Side-chain replacements in a minibinder against a UspA domain-containing protein

The target was a UspA domain-containing protein from Pseudomonadota: MRKNYLVIIDESDELKNAIYFAAKRSAVNNADLIMLYVVRPAVNTEWASVGNLIEQEETSEGKKISRLWSAVVEEKFKIKPKIIIKMGDKVDEIIKFLKEDKTIRSLVLASSIENDNPGPIIKSLSKKMNDLPVPLVIIPGLISEKELDNLI

The starting design was a 72-residue helical minibinder: SLEGMSKAELQKELASLILKYGIKEVAKKAAEVIKKKVKRLGEPPPKTKAQVLERFEDLDAKELREIIRKVQ

Predicted starting complex, target first:
Amino acid sequence: MRKNYLVIIDESDELKNAIYFAAKRSAVNNADLIMLYVVRPAVNTEWASVGNLIEQEETSEGKKISRLWSAVVEEKFKIKPKIIIKMGDKVDEIIKFLKEDKTIRSLVLASSIENDNPGPIIKSLSKKMNDLPVPLVIIPGLISEKELDNLI
Amino acid sequence: SLEGMSKAELQKELASLILKYGIKEVAKKAAEVIKKKVKRLGEPPPKTKAQVLERFEDLDAKELREIIRKVQ
Repeated sequence: MRKNYLVIIDESDELKNAIYFAAKRSAVNNADLIMLYVVRPAVNTEWASVGNLIEQEETSEGKKISRLWSAVVEEKFKIKPKIIIKMGDKVDEIIKFLKEDKTIRSLVLASSIENDNPGPIIKSLSKKMNDLPVPLVIIPGLISEKELDNLI
Repeated sequence: SLEGMSKAELQKELASLILKYGIKEVAKKAAEVIKKKVKRLGEPPPKTKAQVLERFEDLDAKELREIIRKVQ
């Protein structure tokens, strides 16, 4: 049975809303929260050794921000998220991961606070809806925790 | 009040503030306090928001209260 929630880790301000919703839903439902970070491949470099260093630095940074969010979730909701690091095109890796992990119930995203720009992940996924094996949950960018609590 | 809170309680409050305001705002305010600490200790300053926030376990209760006041 599909039970678990997926969030995508980045440095956006709106990520906090997706994490709050997904972590609280996971805790209430005794489900896992999965945090996916996608490292960009080092393209457009002439030397493989430079590309490897760039990728190592981005991987290290992705692990650090993911561990931070995991620690925040553990403190607030008393669940221990699972951290997954992948390398590749962000949207392609998200869709691939959703297809591979049959335990995922939904992907939780948050909308950007810019009025006519929901953010690049939402924009790209809207063009690939037929490839999605699970629903998207899109949390408004300006929603408060109190309002989120009413939805959960 | 913040003065009556243990270090563990202050860490929980900071986690709640990260969820409320996001990593960017909390890291910005925390960086001011952490830069002062690492200068006093002769250590190199953190270069990223994540590095700033990794130092939360090393902060004493006074430093944690200072960060929380700056974020609020």

The target site was largely helical. It combined the nonpolar and aromatic residues Ile19, Tyr20, Ile65, Leu68, Trp69, Val72 and Phe77 with the acidic Glu11, Asp13, Glu61, Glu75 and Glu145 and the basic Lys16, Lys64 and Lys76. All structures were computed, so every effect on binding is a prediction rather than a measurement.

Each candidate was compared with the template, the best design up to that point. The first template was the starting design, which could not be placed reliably on the target.

The replacement I23L ranked about the same as the template. It changed the branching of a nonpolar side chain in the binder's second helix, but the binding mode remained uncertain, and the candidate was not kept.

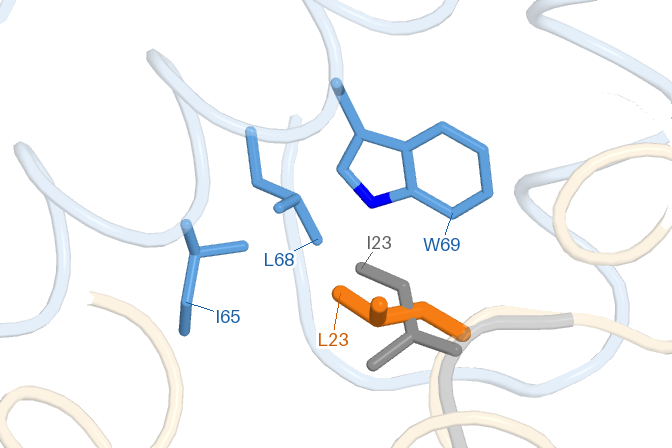
Replacement I23L, with the old side chain in gray, the new one in orange and target residues Ile65, Leu68 and Trp69 in blue. Throughout, dashed lines are the polar contacts of just the one model drawn; the description keeps to bonds found in a majority of the models.

L19Y ranked worse. A larger aromatic side chain with a hydroxyl took the place of leucine in the binder's first helix. With neither complex well defined, no particular contact could explain the decline.

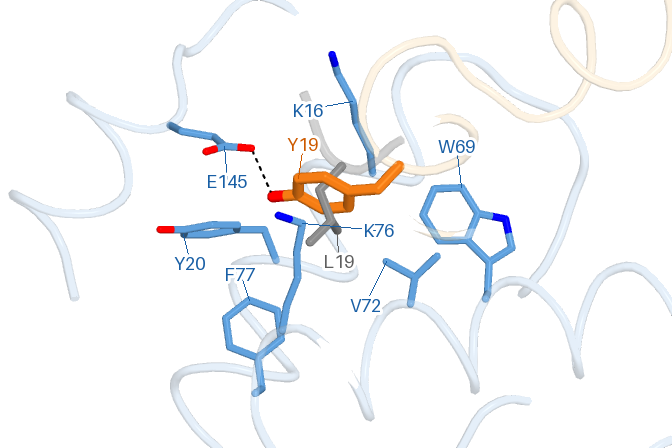
L19Y with target residues including Tyr20, Val72, Lys76 and Phe77.

I23E+K24I came out behind in the prediction. In the binder's second helix, a nonpolar residue became acidic and its basic neighbor became nonpolar. The binder still lacked a settled position, and the two effects could not be separated.

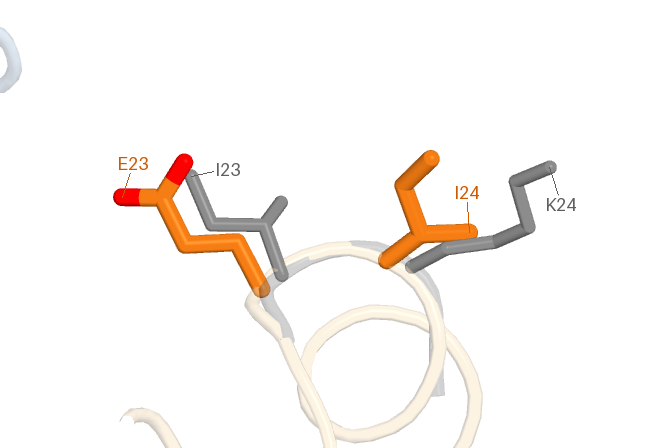
I23E+K24I, with the old binder laid onto the new pose and no target residue near enough to draw.

For I18T+I23N, predicted affinity was lower. Isoleucines in the binder's first and second helices both became polar. This may have left less nonpolar surface to bury, although the model was too uncertain to show it.

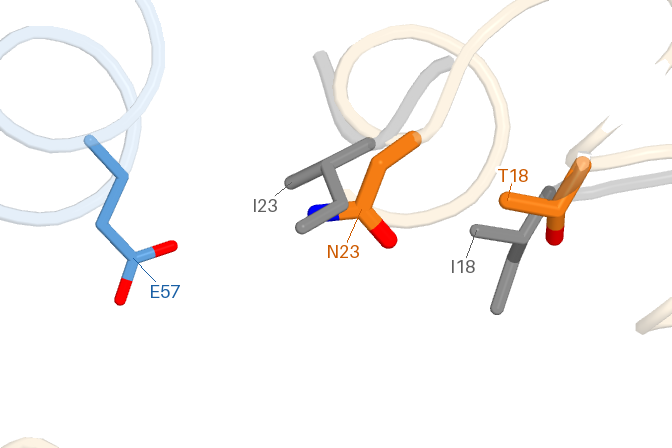
I18T+I23N with target Glu57, the old binder superimposed on the new pose.

I23L+K24R was predicted to diminish binding. Since I23L alone had been neutral, the comparison pointed to the binder's Arg24, which retained the positive charge on a bulkier group. No dependable contacts were available to explain why.

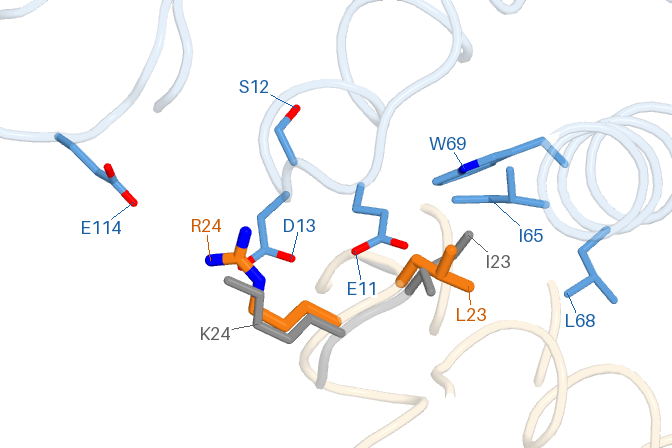
I23L+K24R with target residues including Glu11, Asp13, Ile65, Leu68 and Trp69.

K20D ranked worse. It put a short acidic side chain in place of lysine near the end of the binder's first helix. Added negative charge might suit this acid-rich site poorly, but the binder's placement remained unresolved.

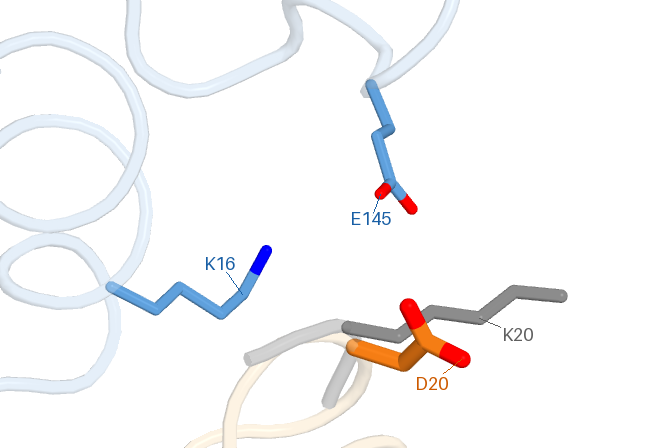
K20D with target Lys16 and Glu145.

I23L+E25K came out ahead in the prediction and became the template. The binder now took a defined position, with its Leu23 against target Ile65, Leu68 and Trp69, a fitting environment for a nonpolar side chain. Because I23L alone had changed little, E25K appeared to make the difference, at least alongside leucine. The binder's Lys25 made no persistent target contact, so the charge reversal may have acted indirectly, perhaps by easing repulsion from the acidic site.

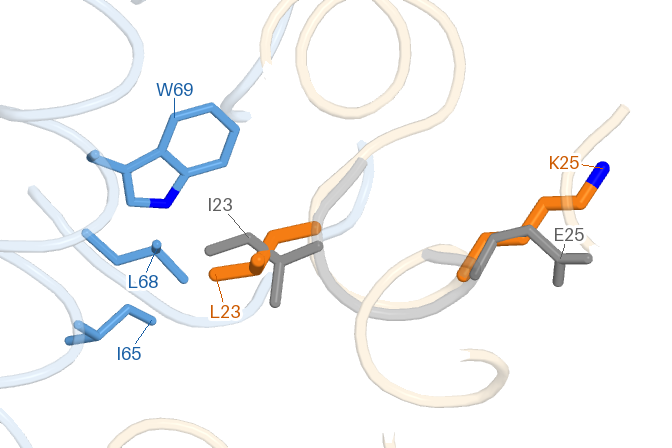
I23L+E25K with target Ile65, Leu68 and Trp69.

L53N was predicted to destabilize the complex greatly. Leu53, in the binder's third helix, had rested against target Ile65, whereas with asparagine the binder lost its defined position. A small polar amide was probably a poor partner for that hydrocarbon surface.

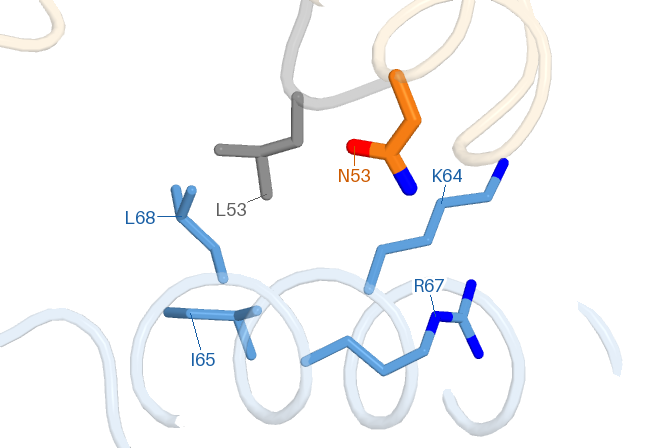
L53N laid onto the template's pose, with target Lys64, Ile65, Arg67 and Leu68.

With S16Y, predicted affinity was far lower. Ser16, in the binder's first helix, had only grazed target Lys76 and Glu145, yet the candidate could no longer be placed reliably. There may have been too little room for an aromatic ring at this edge of the interface.

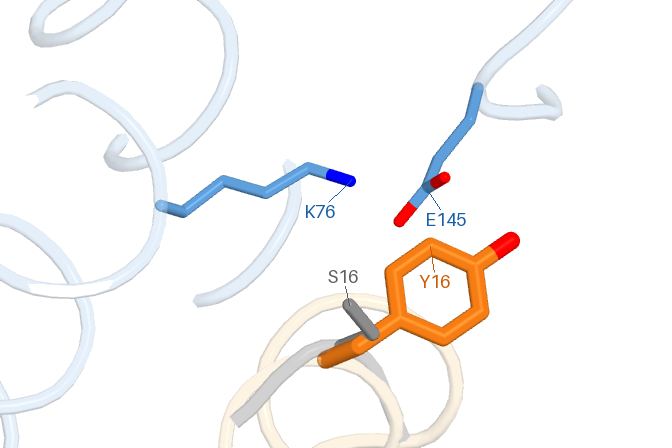
S16Y laid onto the template's pose, with target Lys76 and Glu145.

A15E ranked far worse. Ala15 of the binder's first helix had lain against target Val72 and Glu75, and glutamate left the binding mode uncertain. A longer, negative side chain plausibly crowded the valine or was repelled by the target's carboxylate.

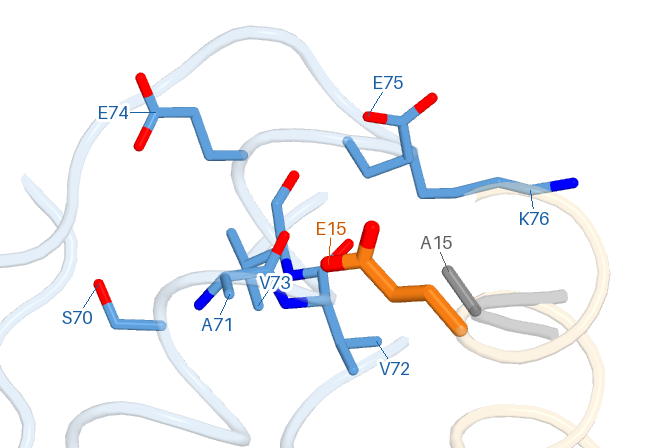
A15E laid onto the template's pose, with target residues including Val72, Glu75 and Lys76.

K49I was predicted to boost binding greatly and was carried forward. Lys49, in the binder's third helix, had formed a salt bridge with target Glu11; isoleucine still touched that residue but gave up the charge pairing. Elsewhere, binder Ile18 gained contact with target Leu68, and binder Leu23 and Lys24 formed backbone hydrogen bonds to target Asp13. Packing was lost between binder Ala15, Leu23 and Lys24 and target Glu75, Ile65 and Asp13, respectively. The binder seemed to have shifted into a fit worth more than the salt bridge.

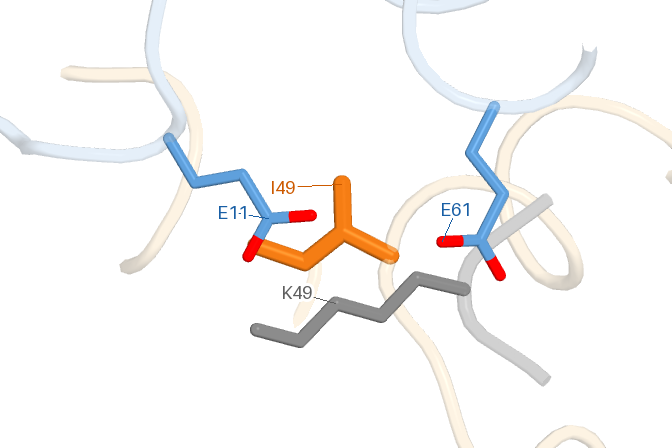
K49I with target Glu11 and Glu61.

A50L fell far behind in the prediction. Ala50 of the binder's third helix had sat against target Glu61 and Lys64. Leucine kept those neighbors and reached target Ile65, as did binder Leu23. However, binder Ile18 parted from target Leu68, and binder Leu53 from target Ile65. The larger side chain probably acted as a wedge, gaining local contact at the expense of the surrounding fit.

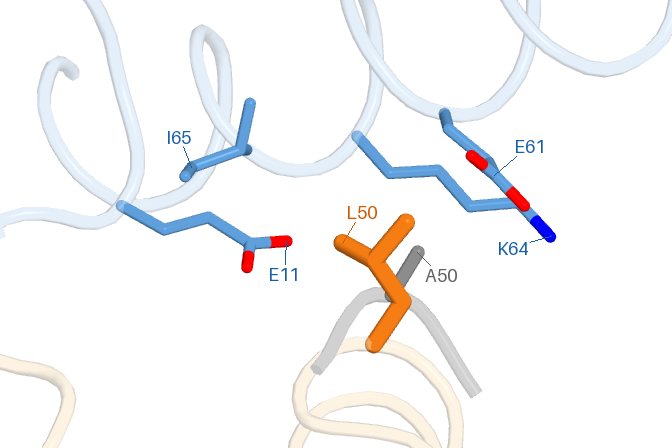
A50L with target Glu11, Glu61, Lys64 and Ile65.

For L53I, predicted affinity was higher, and this candidate became the template. Isoleucine met target Ile65 and Leu68, as leucine had. The gains lay nearby: binder Thr48 now touched and hydrogen-bonded to target Glu61, and binder Phe56 reached target Leu68. Branching closer to the backbone may have seated the third helix more snugly while preserving its nonpolar face.

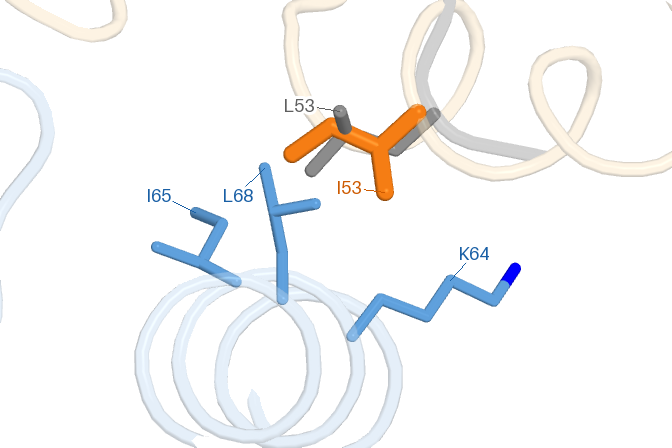
L53I with target Lys64, Ile65 and Leu68.

K24R+T48Y ranked far worse. Binder Arg24 formed a salt bridge with target Asp13 and a hydrogen bond to the backbone of target Glu11, but the backbone hydrogen bonds from binder residues 23 to 25 to Asp13 disappeared. In the binder's loop, Tyr48 merely brushed target Glu61 and lacked threonine's hydrogen bond. Either loss could have contributed, since neither replacement was tested alone.

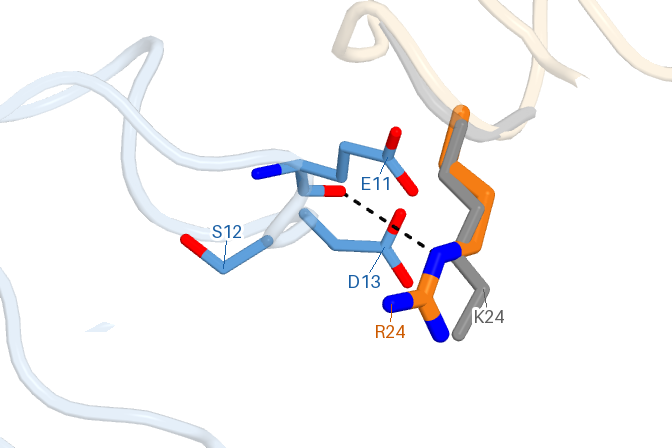
K24R with target Glu11, Ser12 and Asp13.

K20Q+G22K was predicted to diminish binding sharply. Binder Lys20 had made a backbone hydrogen bond to target Lys16, while Gly22, in the following loop, had lightly touched target Asp13 and Lys16. The candidate had no well-defined placement. Losing glycine may have strained the turn into the second helix, though the glutamine could also have played a part.

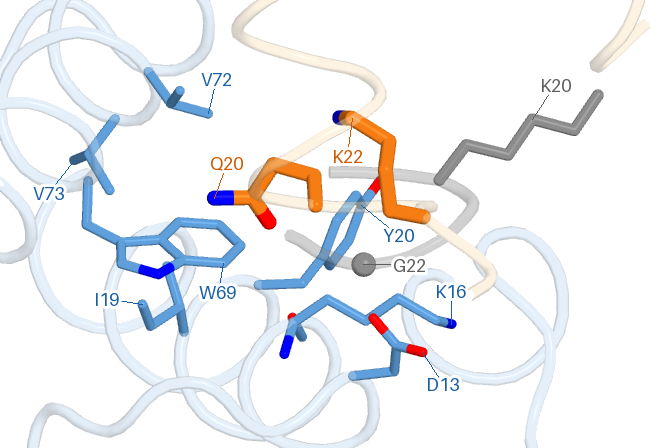
K20Q+G22K laid onto the template's pose, with target residues including Asp13, Lys16, Ile19 and Tyr20.

I53R came out far behind in the prediction. Binder Ile53 had covered target Ile65 and Leu68, and with arginine no reliable arrangement emerged. Like the earlier asparagine, this long, charged side chain suggested that the position needed a nonpolar residue.

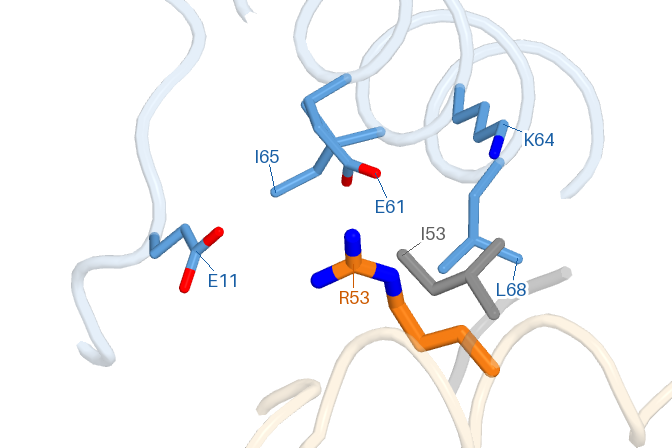
I53R with target Glu11, Glu61, Lys64, Ile65 and Leu68.

The best design overall carried I23L+E25K+K49I+L53I, ranked far better than the start and had a confidently predicted interface. Its sequence was: SLEGMSKAELQKELASLILKYGLKKVAKKAAEVIKKKVKRLGEPPPKTIAQVIERFEDLDAKELREIIRKVQ

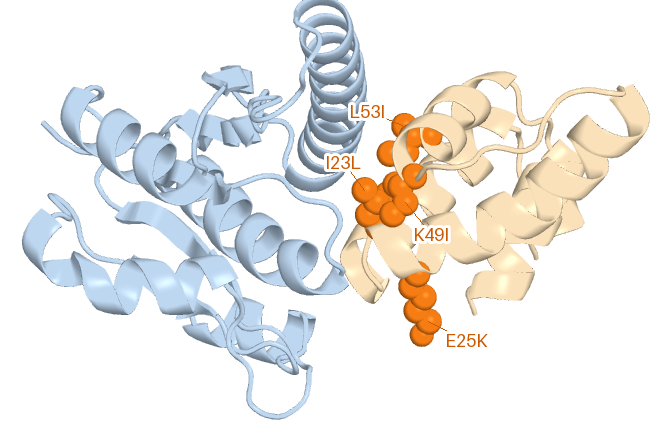
The final complex, with the target in pale blue, the binder in pale orange and side chains that differ from the start as orange spheres.

Taken together, the predictions favored a binder that covered the target's hydrophobic surface with medium-sized aliphatic side chains. Binder Ile18, Leu23 and Ile53, assisted by the aromatic Phe56, shared the patch formed by target Ile65, Leu68, Trp69 and Val72, while binder Leu19 extended the interface to target Tyr20, Lys76 and Phe77. Polar contacts framed this center: backbone hydrogen bonds joined binder residues 23 to 25 to target Asp13 and binder Lys20 to target Lys16, binder Thr48 hydrogen-bonded to target Glu61, and binder Glu54 formed a salt bridge with target Lys64.

On the binder, the predictions preferred lysine to glutamate at 25, isoleucine at 49 and 53, and small residues at 15, 16 and 50. They disfavored polar or charged side chains at 53, tyrosine at 19 and aspartate at 20. Less certainly, because the evidence came from paired replacements, they also favored keeping positions 18 and 23 nonpolar and leaving Gly22, Lys24 and Thr48 in place.